# Reading nanobody mutations against a RelE/StbE toxin

The target is a type II toxin-antitoxin system mRNA interferase toxin of the RelE/StbE family, from the Terrabacteria group.

Target sequence: MYHVEYSKRAKKQIKKLDKSVQRLLFAWIDKNLEGCDNPRQHGKGLTANRANQWRYRIGNYRLICDIQDDKAVILALEFGHRSTIYVRGE

Starting nanobody, numbered sequentially along the chain: QWQLVESGGGLVQAGGSLRLSCTASGFTFEKYTLGWYRQTAGNEREWVAFIIDEGDTDYADSVKGRFTISRDNAKNTVYLQMNSLKPEDTAVYYCATLTLFTRRVISWGQGTPVTVSS

Modelled complex:
Amino acid sequence: MYHVEYSKRAKKQIKKLDKSVQRLLFAWIDKNLEGCDNPRQHGKGLTANRANQWRYRIGNYRLICDIQDDKAVILALEFGHRSTIYVRGE
Amino acid sequence: QWQLVESGGGLVQAGGSLRLSCTASGFTFEKYTLGWYRQTAGNEREWVAFIIDEGDTDYADSVKGRFTISRDNAKNTVYLQMNSLKPEDTAVYYCATLTLFTRRVISWGQGTPVTVSS
Repeated sequence: MYHVEYSKRAKKQIKKLDKSVQRLLFAWIDKNLEGCDNPRQHGKGLTANRANQWRYRIGNYRLICDIQDDKAVILALEFGHRSTIYVRGE
Repeated sequence: QWQLVESGGGLVQAGGSLRLSCTASGFTFEKYTLGWYRQTAGNEREWVAFIIDEGDTDYADSVKGRFTISRDNAKNTVYLQMNSLKPEDTAVYYCATLTLFTRRVISWGQGTPVTVSS
């Protein structure tokens, strides 16, 4: 059973967003990630040589995570609009 | 394994004060919301207070202005300062670890009883 943790960067990014966007994000996380058995049921892997880097699609937003199977933790690294996150190329 | 250990409960007269402590181990303390709940016999656990980080706190209406939650991440400890205690505050108080923003309880402490005498 997995739980979501947040990096310092992800916390800052989320807190700057409109409350409506924060509610969208947290509703999605609560439904799909918190307490889940398979964090890879949604989203897509970013690269083969970083096997646990994962991207979720949440409306027009993207959530980049590090899935830490040994801790059963989904570490949120970044959250932002697809136009911002997509440019990074990971 | 995740552990939460409460202390500081006891018997106190109405109008008095107590400070509860809860020490955590087995997880990265600063990445989670900490909370206090309380339970009276025959009832479900009732939320009392949350602390997301040192500046983000929230309280049940019944305790606002009387109770203060705080945390010391260096000591992996969350506190509940309870002032102006009333007989209706009598309960077993539980420390809890919650998911940071979605407020799901992950782990409970064993509870520490508080009795406020009239």

Every structure and every change in binding described here is a computed prediction rather than a measurement.

## Round 1

Does mutating the binder's Lys31 to Pro, Asp56 to Ser and Phe101 to His do anything to binding?

Yes, it is predicted to weaken it, so the starting nanobody remains the working design. The mutations fall in the three binding loops, CDR1, CDR2 and CDR3 respectively. Neither design can be placed reliably on the target, so contacts cannot explain the difference.

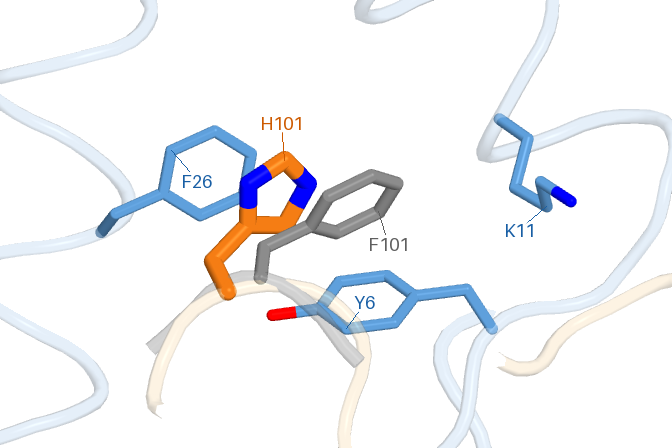
Binder Phe101 to His near target Tyr6, Lys11 and Phe26, with the old side chain gray, the new one orange and target residues blue. Dashes in these pictures mark polar contacts in a single prediction; only those that persist from model to model count as bonds in the text.

## Round 2

What is the call on Lys31 to Val with Arg104 to His: keep, cut or indifferent?

Cut; predicted binding worsens. The pair removes one positive charge from CDR1 and most of another from CDR3. With no dependable model of either complex, it is unclear whether charge is the reason.

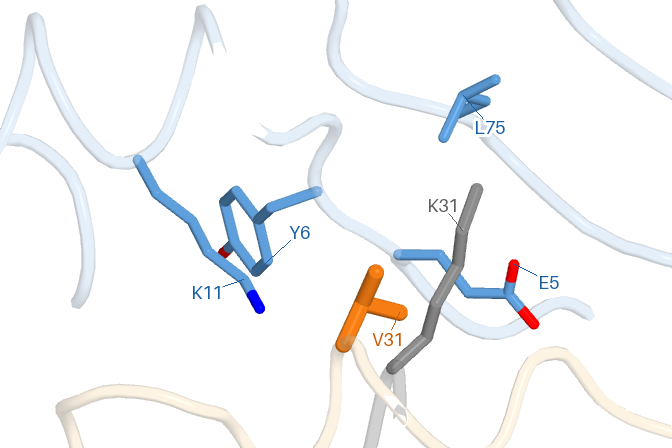
Binder Lys31 to Val, with target Glu5, Tyr6, Lys11 and Leu75.

## Round 3

Suppose Tyr32 goes to Arg, Asp56 to Gly and Arg104 to Lys. What happens to binding?

It is expected to decrease. CDR1 trades an aromatic ring for a charge, CDR2 gains a flexible glycine, and CDR3 swaps one basic side chain for another. The binder's placement remains too uncertain to suggest a cause.

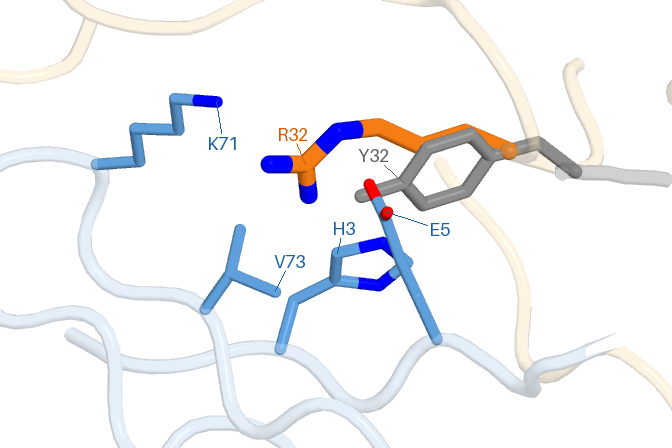
Binder Tyr32 to Arg, with target His3, Glu5, Lys71 and Val73.

## Round 4

Is the variant with Leu100 to Phe, Arg103 to Met and Arg104 to Lys a stronger binder?

Yes, it is predicted to be stronger, and it becomes the working design. With these CDR3 mutations, the model settles on a definite complex. Phe100 rests against target Tyr6 and Lys11, Lys104 grazes target Asp30, and Met103 makes no lasting contact.

A phenyl ring suits a surface formed by a tyrosine ring and the hydrocarbon stem of a lysine. That packing may help, although the three mutations arrive together and none can claim the gain alone.

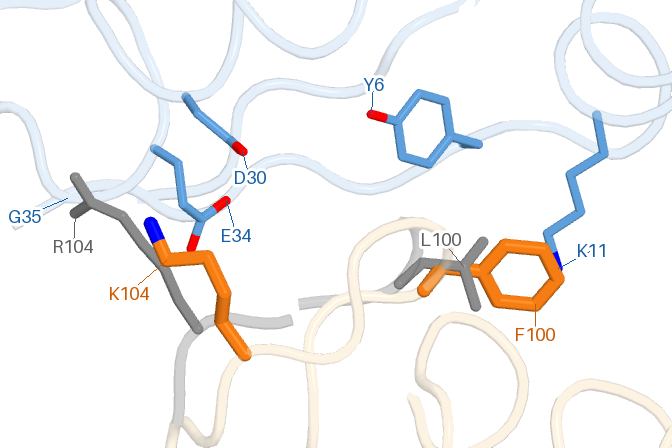
Binder Leu100 to Phe and Arg104 to Lys, with target Tyr6, Lys11, Asp30 and Glu34.

## Round 5

Do Tyr32 to Asn and Ile106 to Ser make this binder stickier?

No, it is predicted to be far less sticky. In the working design, Tyr32 lies against target Glu5 and hydrogen-bonds to it, while Ile106 in CDR3 leans on target His3. Both partners belong to a target strand. The smaller, polar replacements probably cover that strand poorly, and the variant has no reliable placement.

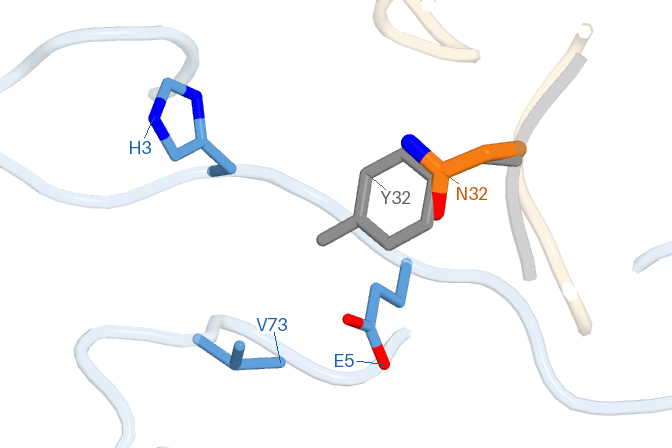
Binder Tyr32 to Asn, overlaid on the working design's pose, with target His3, Glu5 and Val73.

## Round 6

Does binding get better or worse with Glu30 to Asp, Tyr32 to Arg and Lys104 to Phe?

Much worse, by prediction. Glu30 in CDR1 only brushes target Lys11, as Lys104 does target Asp30, so Tyr32 has the most contact to lose. Arginine might seem a natural partner for target Glu5, but no convincing complex forms in the model. An opposite charge may be a poor substitute for a ring that both packs and hydrogen-bonds.

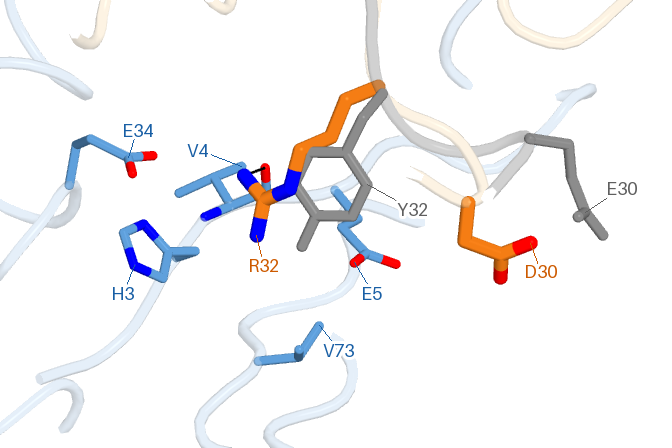
Binder Tyr32 to Arg and Glu30 to Asp, with target His3, Val4, Glu5 and Glu34.

## Round 7

Do Leu34 to Met, Asp56 to Asn and Met103 to Arg affect binding at all?

Yes, they greatly strengthen predicted binding, and all three enter the working design. These positions, one in each loop, hold no steady contact with the target before or after, so contacts do not explain the gain. An effect on loop shape or overall charge is possible. Position 103 is now back to its starting residue.

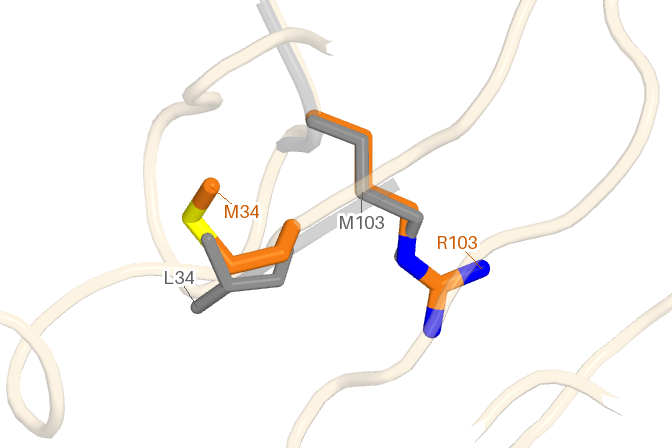
Binder Leu34 to Met and Met103 to Arg, with no target residue close enough to draw.

## Round 8

Asn56 to Asp with Phe100 to Leu: keep, cut or indifferent?

Cut; computed binding worsens sharply. Leu100 still reaches target Tyr6 and Lys11, and position 56 has no stable partner either way. The visible loss is next door, where binder Phe101 comes away from Lys11, Ile14 and Lys15 on a target helix. The pair may shift how CDR3 sits, even though the mutated positions lose no partners.

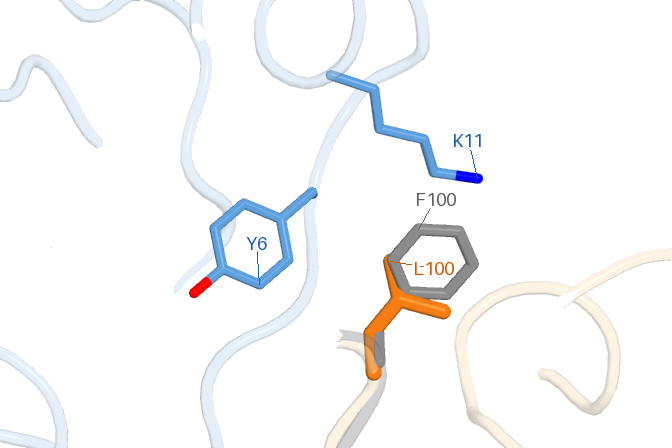
Binder Phe100 to Leu, with target Tyr6 and Lys11.

## Round 9

If Lys31 changes to Asn, Tyr32 to His and Phe100 to Gln, what happens to binding?

It falls steeply in the prediction, and the complex becomes uncertain. In the working design, Lys31 lies along target Glu5 and hydrogen-bonds to the backbone of target Tyr6. Tyr32 also holds that glutamate, and Phe100 covers target Tyr6 and Lys11. Shortening two of these side chains and making the third polar plausibly loosens the hold on the strand.

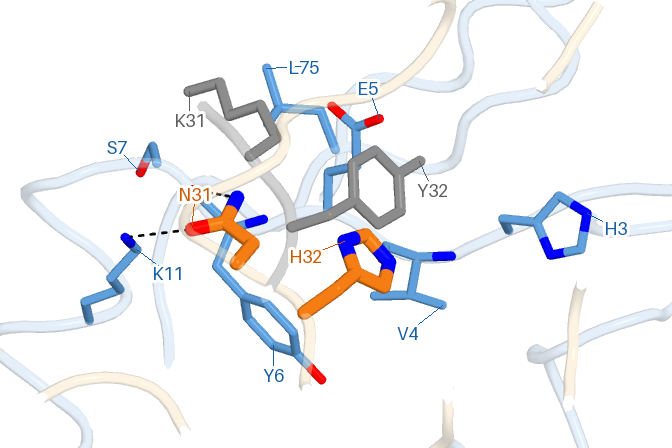
Binder Lys31 to Asn and Tyr32 to His, with target His3, Glu5, Tyr6 and Lys11.

## Round 10

Do Thr28 to Lys, Phe100 to Tyr and Thr102 to Met give a stronger binder?

No, the prediction is a far weaker one. Beforehand, Thr28 in CDR1 skims target Glu5 and Lys71, Phe100 meets target Tyr6 and Lys11, and Thr102 sits against target Phe26. All three replacements are larger, so crowding is one possibility, but the variant cannot be positioned well enough to tell.

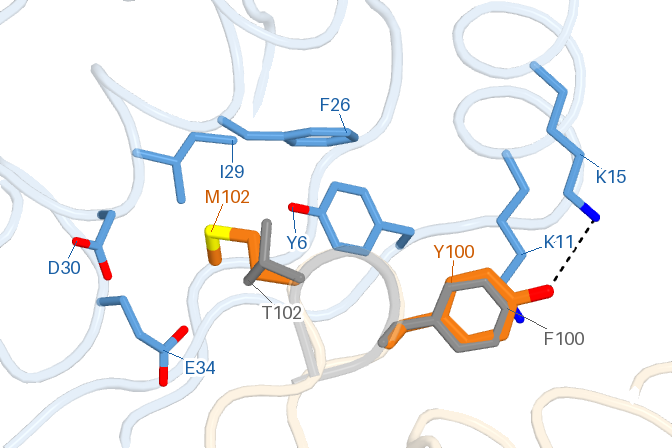
Binder Phe100 to Tyr and Thr102 to Met, with target Tyr6, Lys11, Phe26 and Asp30.

## Round 11

Is the binder stickier with Glu30 to Ser, Phe100 to Leu and Arg103 to Lys?

No, it is modelled as much less sticky. Ser30 gives up a glancing contact with target Lys11, Leu100 retains only target Tyr6, and position 103 stays unengaged. Tyr32 gains packing against target His3, but Phe101 again loses target Lys11, Ile14 and Lys15. The extra strand contact apparently cannot offset this retreat from the helix.

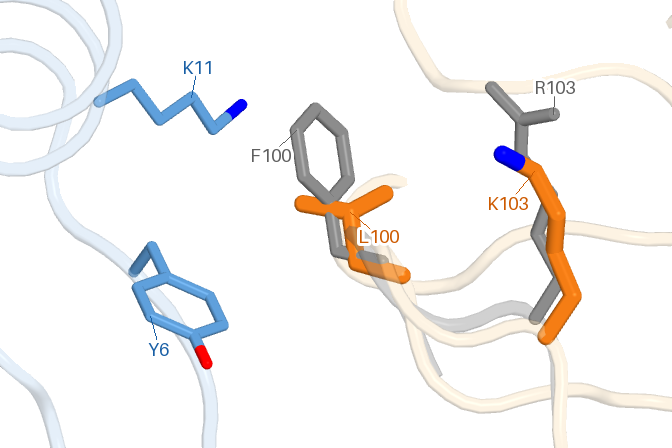
Binder Phe100 to Leu and Arg103 to Lys, with target Tyr6 and Lys11.

## Round 12

Is binding better or worse with Ile52 to Asp and Phe100 to Leu?

Better, according to the prediction, and both mutations join the working design. Asp52 has no steady partner, but its CDR2 neighbours form new salt bridges: Asp53 with target Lys11, and Glu54 with target Lys15. Leu100 keeps target Tyr6 and releases target Lys11. Phe101 loses target Ile14 and Lys15, yet this time stays on target Lys11.

The same leucine appears in rounds 8 and 11, so context matters. Asp52 may reposition CDR2, letting charge pairing make up for lost packing on the helix.

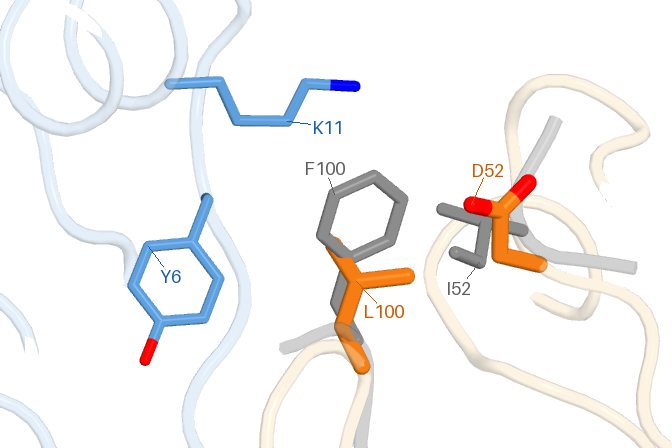
Binder Phe100 to Leu and Ile52 to Asp, with target Tyr6 and Lys11.

## Round 13

Does changing Tyr32 to Gly, Leu100 to Val and Thr102 to Trp make any difference?

Yes, it severely weakens predicted binding and leaves no trustworthy pose. Glycine removes the ring that covers target His3 and Glu5, and valine has less reach toward target Tyr6. Thr102 fits against Phe26 and Asp30 on a target helix and hydrogen-bonds to that aspartate, a role that bulky tryptophan seems unlikely to fill.

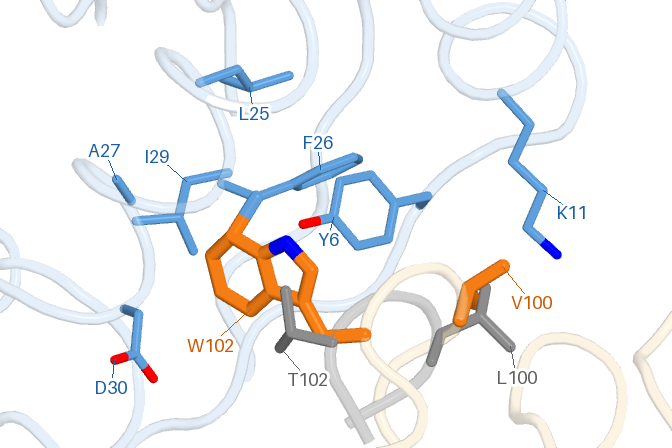
Binder Thr102 to Trp and Leu100 to Val, with target Tyr6, Lys11, Phe26 and Asp30.

## Round 14

Keep, cut or indifferent for Asp53 to Phe, Phe101 to Leu and Thr102 to Ser?

Cut; expected binding is far worse, with no settled placement. Phe53 cannot make the salt bridge to target Lys11. Leu101 lacks the ring that spans target Tyr6, Lys11 and Phe26. Ser102 keeps a hydroxyl but drops a methyl group that may help it fit against target Phe26. Any of these losses could contribute.

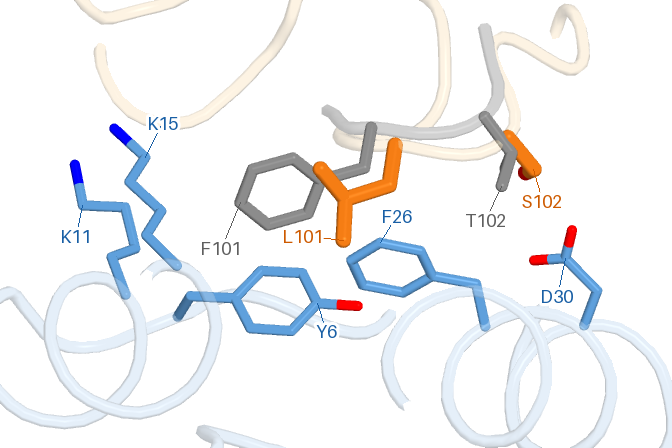
Binder Phe101 to Leu and Thr102 to Ser, overlaid on the working design's pose, with target Tyr6, Lys11, Phe26 and Asp30.

## Round 15

What happens to binding on introducing Tyr32 to Arg, Leu100 to Asp and Phe101 to Tyr?

It is predicted to drop a long way, and the binder's position becomes unclear. Besides removing the Tyr32 ring, the mutations add a charge where Leu100 meets target Tyr6 and a hydroxyl where Phe101 nestles among target Tyr6, Lys11 and Phe26. Burying polar groups without partners is costly, which may be part of the reason.

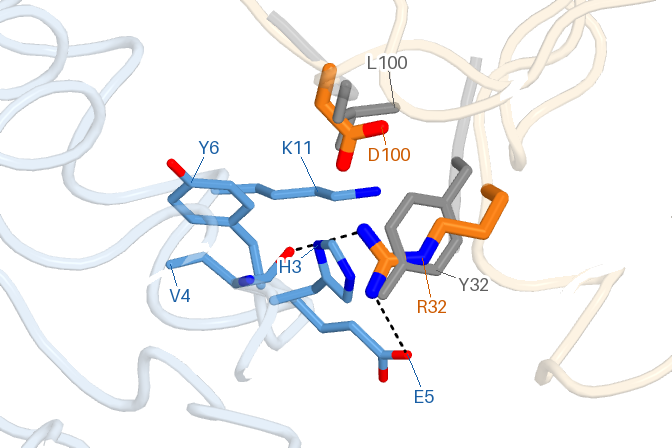
Binder Tyr32 to Arg and Leu100 to Asp, with target His3, Glu5, Tyr6 and Lys11.

## Round 16

Is the variant with Thr28 to Ser and Asp53 to Pro a stronger binder?

No, it is computed to be much weaker, and its pose is unresolved. Thr28 has only a marginal contact with target Glu5, whereas Asp53 pairs with target Lys11. Proline removes that charge and constrains the CDR2 backbone, making it the likelier cause, although it is not tested alone.

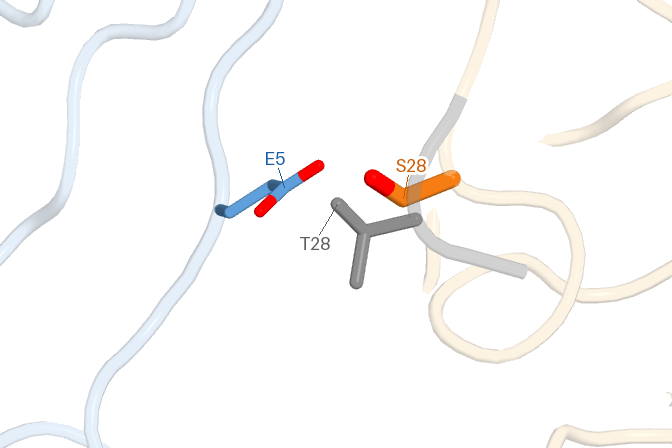
Binder Thr28 to Ser, with target Glu5.

## Round 17

Do Tyr32 to His, Glu54 to Leu and Ile106 to Leu make the binder stickier?

No, far less sticky in the prediction, with no dependable complex. Leu54 cannot pair with the charge of target Lys15. The other two mutations look mild, but both reshape side chains resting on target His3, and histidine may be too short to reproduce the hydrogen bond to target Glu5.

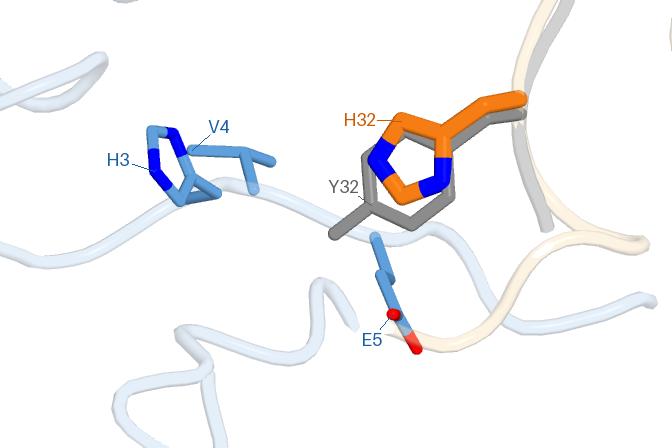
Binder Tyr32 to His, with target His3, Val4 and Glu5.

## Round 18

Which way does binding go with Tyr32 to Arg, Asp53 to Gln and Leu100 to Phe?

It is expected to get much worse, and the model finds no clear arrangement. Phe100 fits against target Tyr6 in earlier working designs, so suspicion falls more on its companions. Arg32 gives up the ring on the target strand, and neutral Gln53 cannot form a salt bridge with target Lys11.

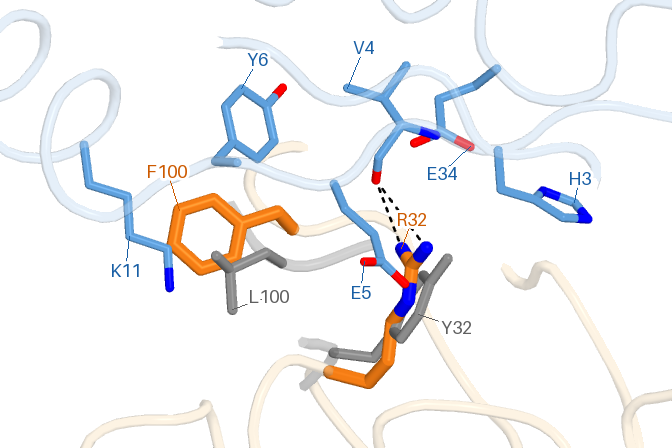
Binder Tyr32 to Arg and Leu100 to Phe, with target His3, Glu5, Tyr6 and Lys11.

## Round 19

Do Lys31 to Asn and Leu100 to Trp do anything to binding?

Yes, they greatly weaken predicted binding. Asn31 stays against target Glu5 and hydrogen-bonds to it, but the bond to the backbone of target Tyr6 disappears. Trp100 spreads over target Tyr6, Lys11, Ile14, Lys15 and Phe26, and Lys104 gains a salt bridge to target Asp30.

Meanwhile, Phe101 leaves target Tyr6 and Lys11 and picks up target Gln22, and Thr102 stops packing against target Asp30. The large ring may win its contacts by displacing better-fitting neighbours.

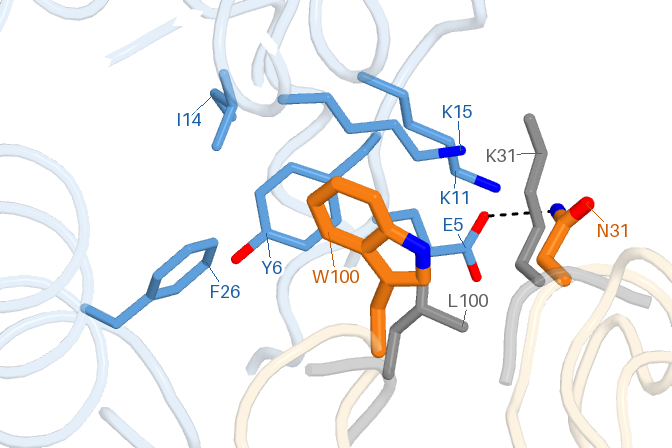
Binder Leu100 to Trp and Lys31 to Asn, with target Glu5, Tyr6, Lys11, Ile14, Lys15 and Phe26.

## What this target wants from a binder

The best design overall comes from round 12 and is predicted to bind far better than the start. Its net mutations are Leu34 to Met, Ile52 to Asp, Asp56 to Asn and Arg104 to Lys.

Final sequence: QWQLVESGGGLVQAGGSLRLSCTASGFTFEKYTMGWYRQTAGNEREWVAFIDDEGNTDYADSVKGRFTISRDNAKNTVYLQMNSLKPEDTAVYYCATLTLFTRKVISWGQGTPVTVSS

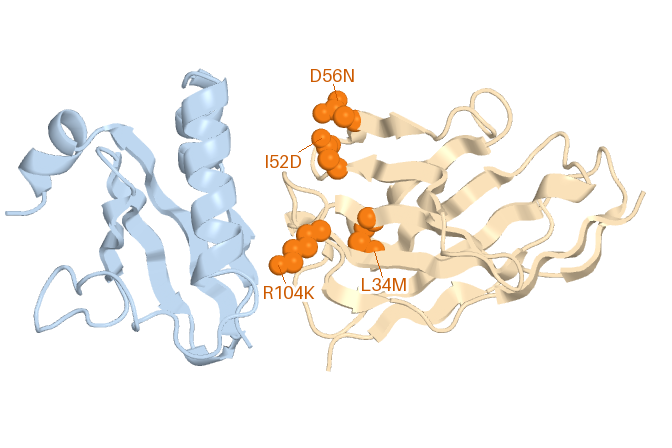
The whole final complex, with the target pale blue, the binder pale orange and side chains that differ from the start as orange spheres.

Along the target strand, the predictions favor packing combined with hydrogen bonds. The binder's Tyr32 covers target His3 and bonds to target Glu5, while Lys31 bonds to the backbone of target Tyr6. Hydrophobic Ile106 and framework Trp2 also rest on target His3.

In CDR3, they favor a moderately sized nonpolar residue at 100, Leu or Phe depending on context, with Phe101 seated among target Tyr6, Lys11 and Phe26. Small, hydroxyl-bearing Thr102 suits target Phe26 and Asp30, and Thr99 lies against target Glu34. In CDR2, they favor acidic residues at 53 and 54, facing target Lys11 and Lys15. None of the four net mutations is a main contact, which suggests that supporting positions matter too.

The predictions disfavor variants that replace Tyr32, remove the charge at 53 or 54, put a polar or very large residue at 100, enlarge 102, or pull Phe101 off target Lys11. Because every round combines mutations, these are patterns across variants, and the share owed to each residue remains an inference.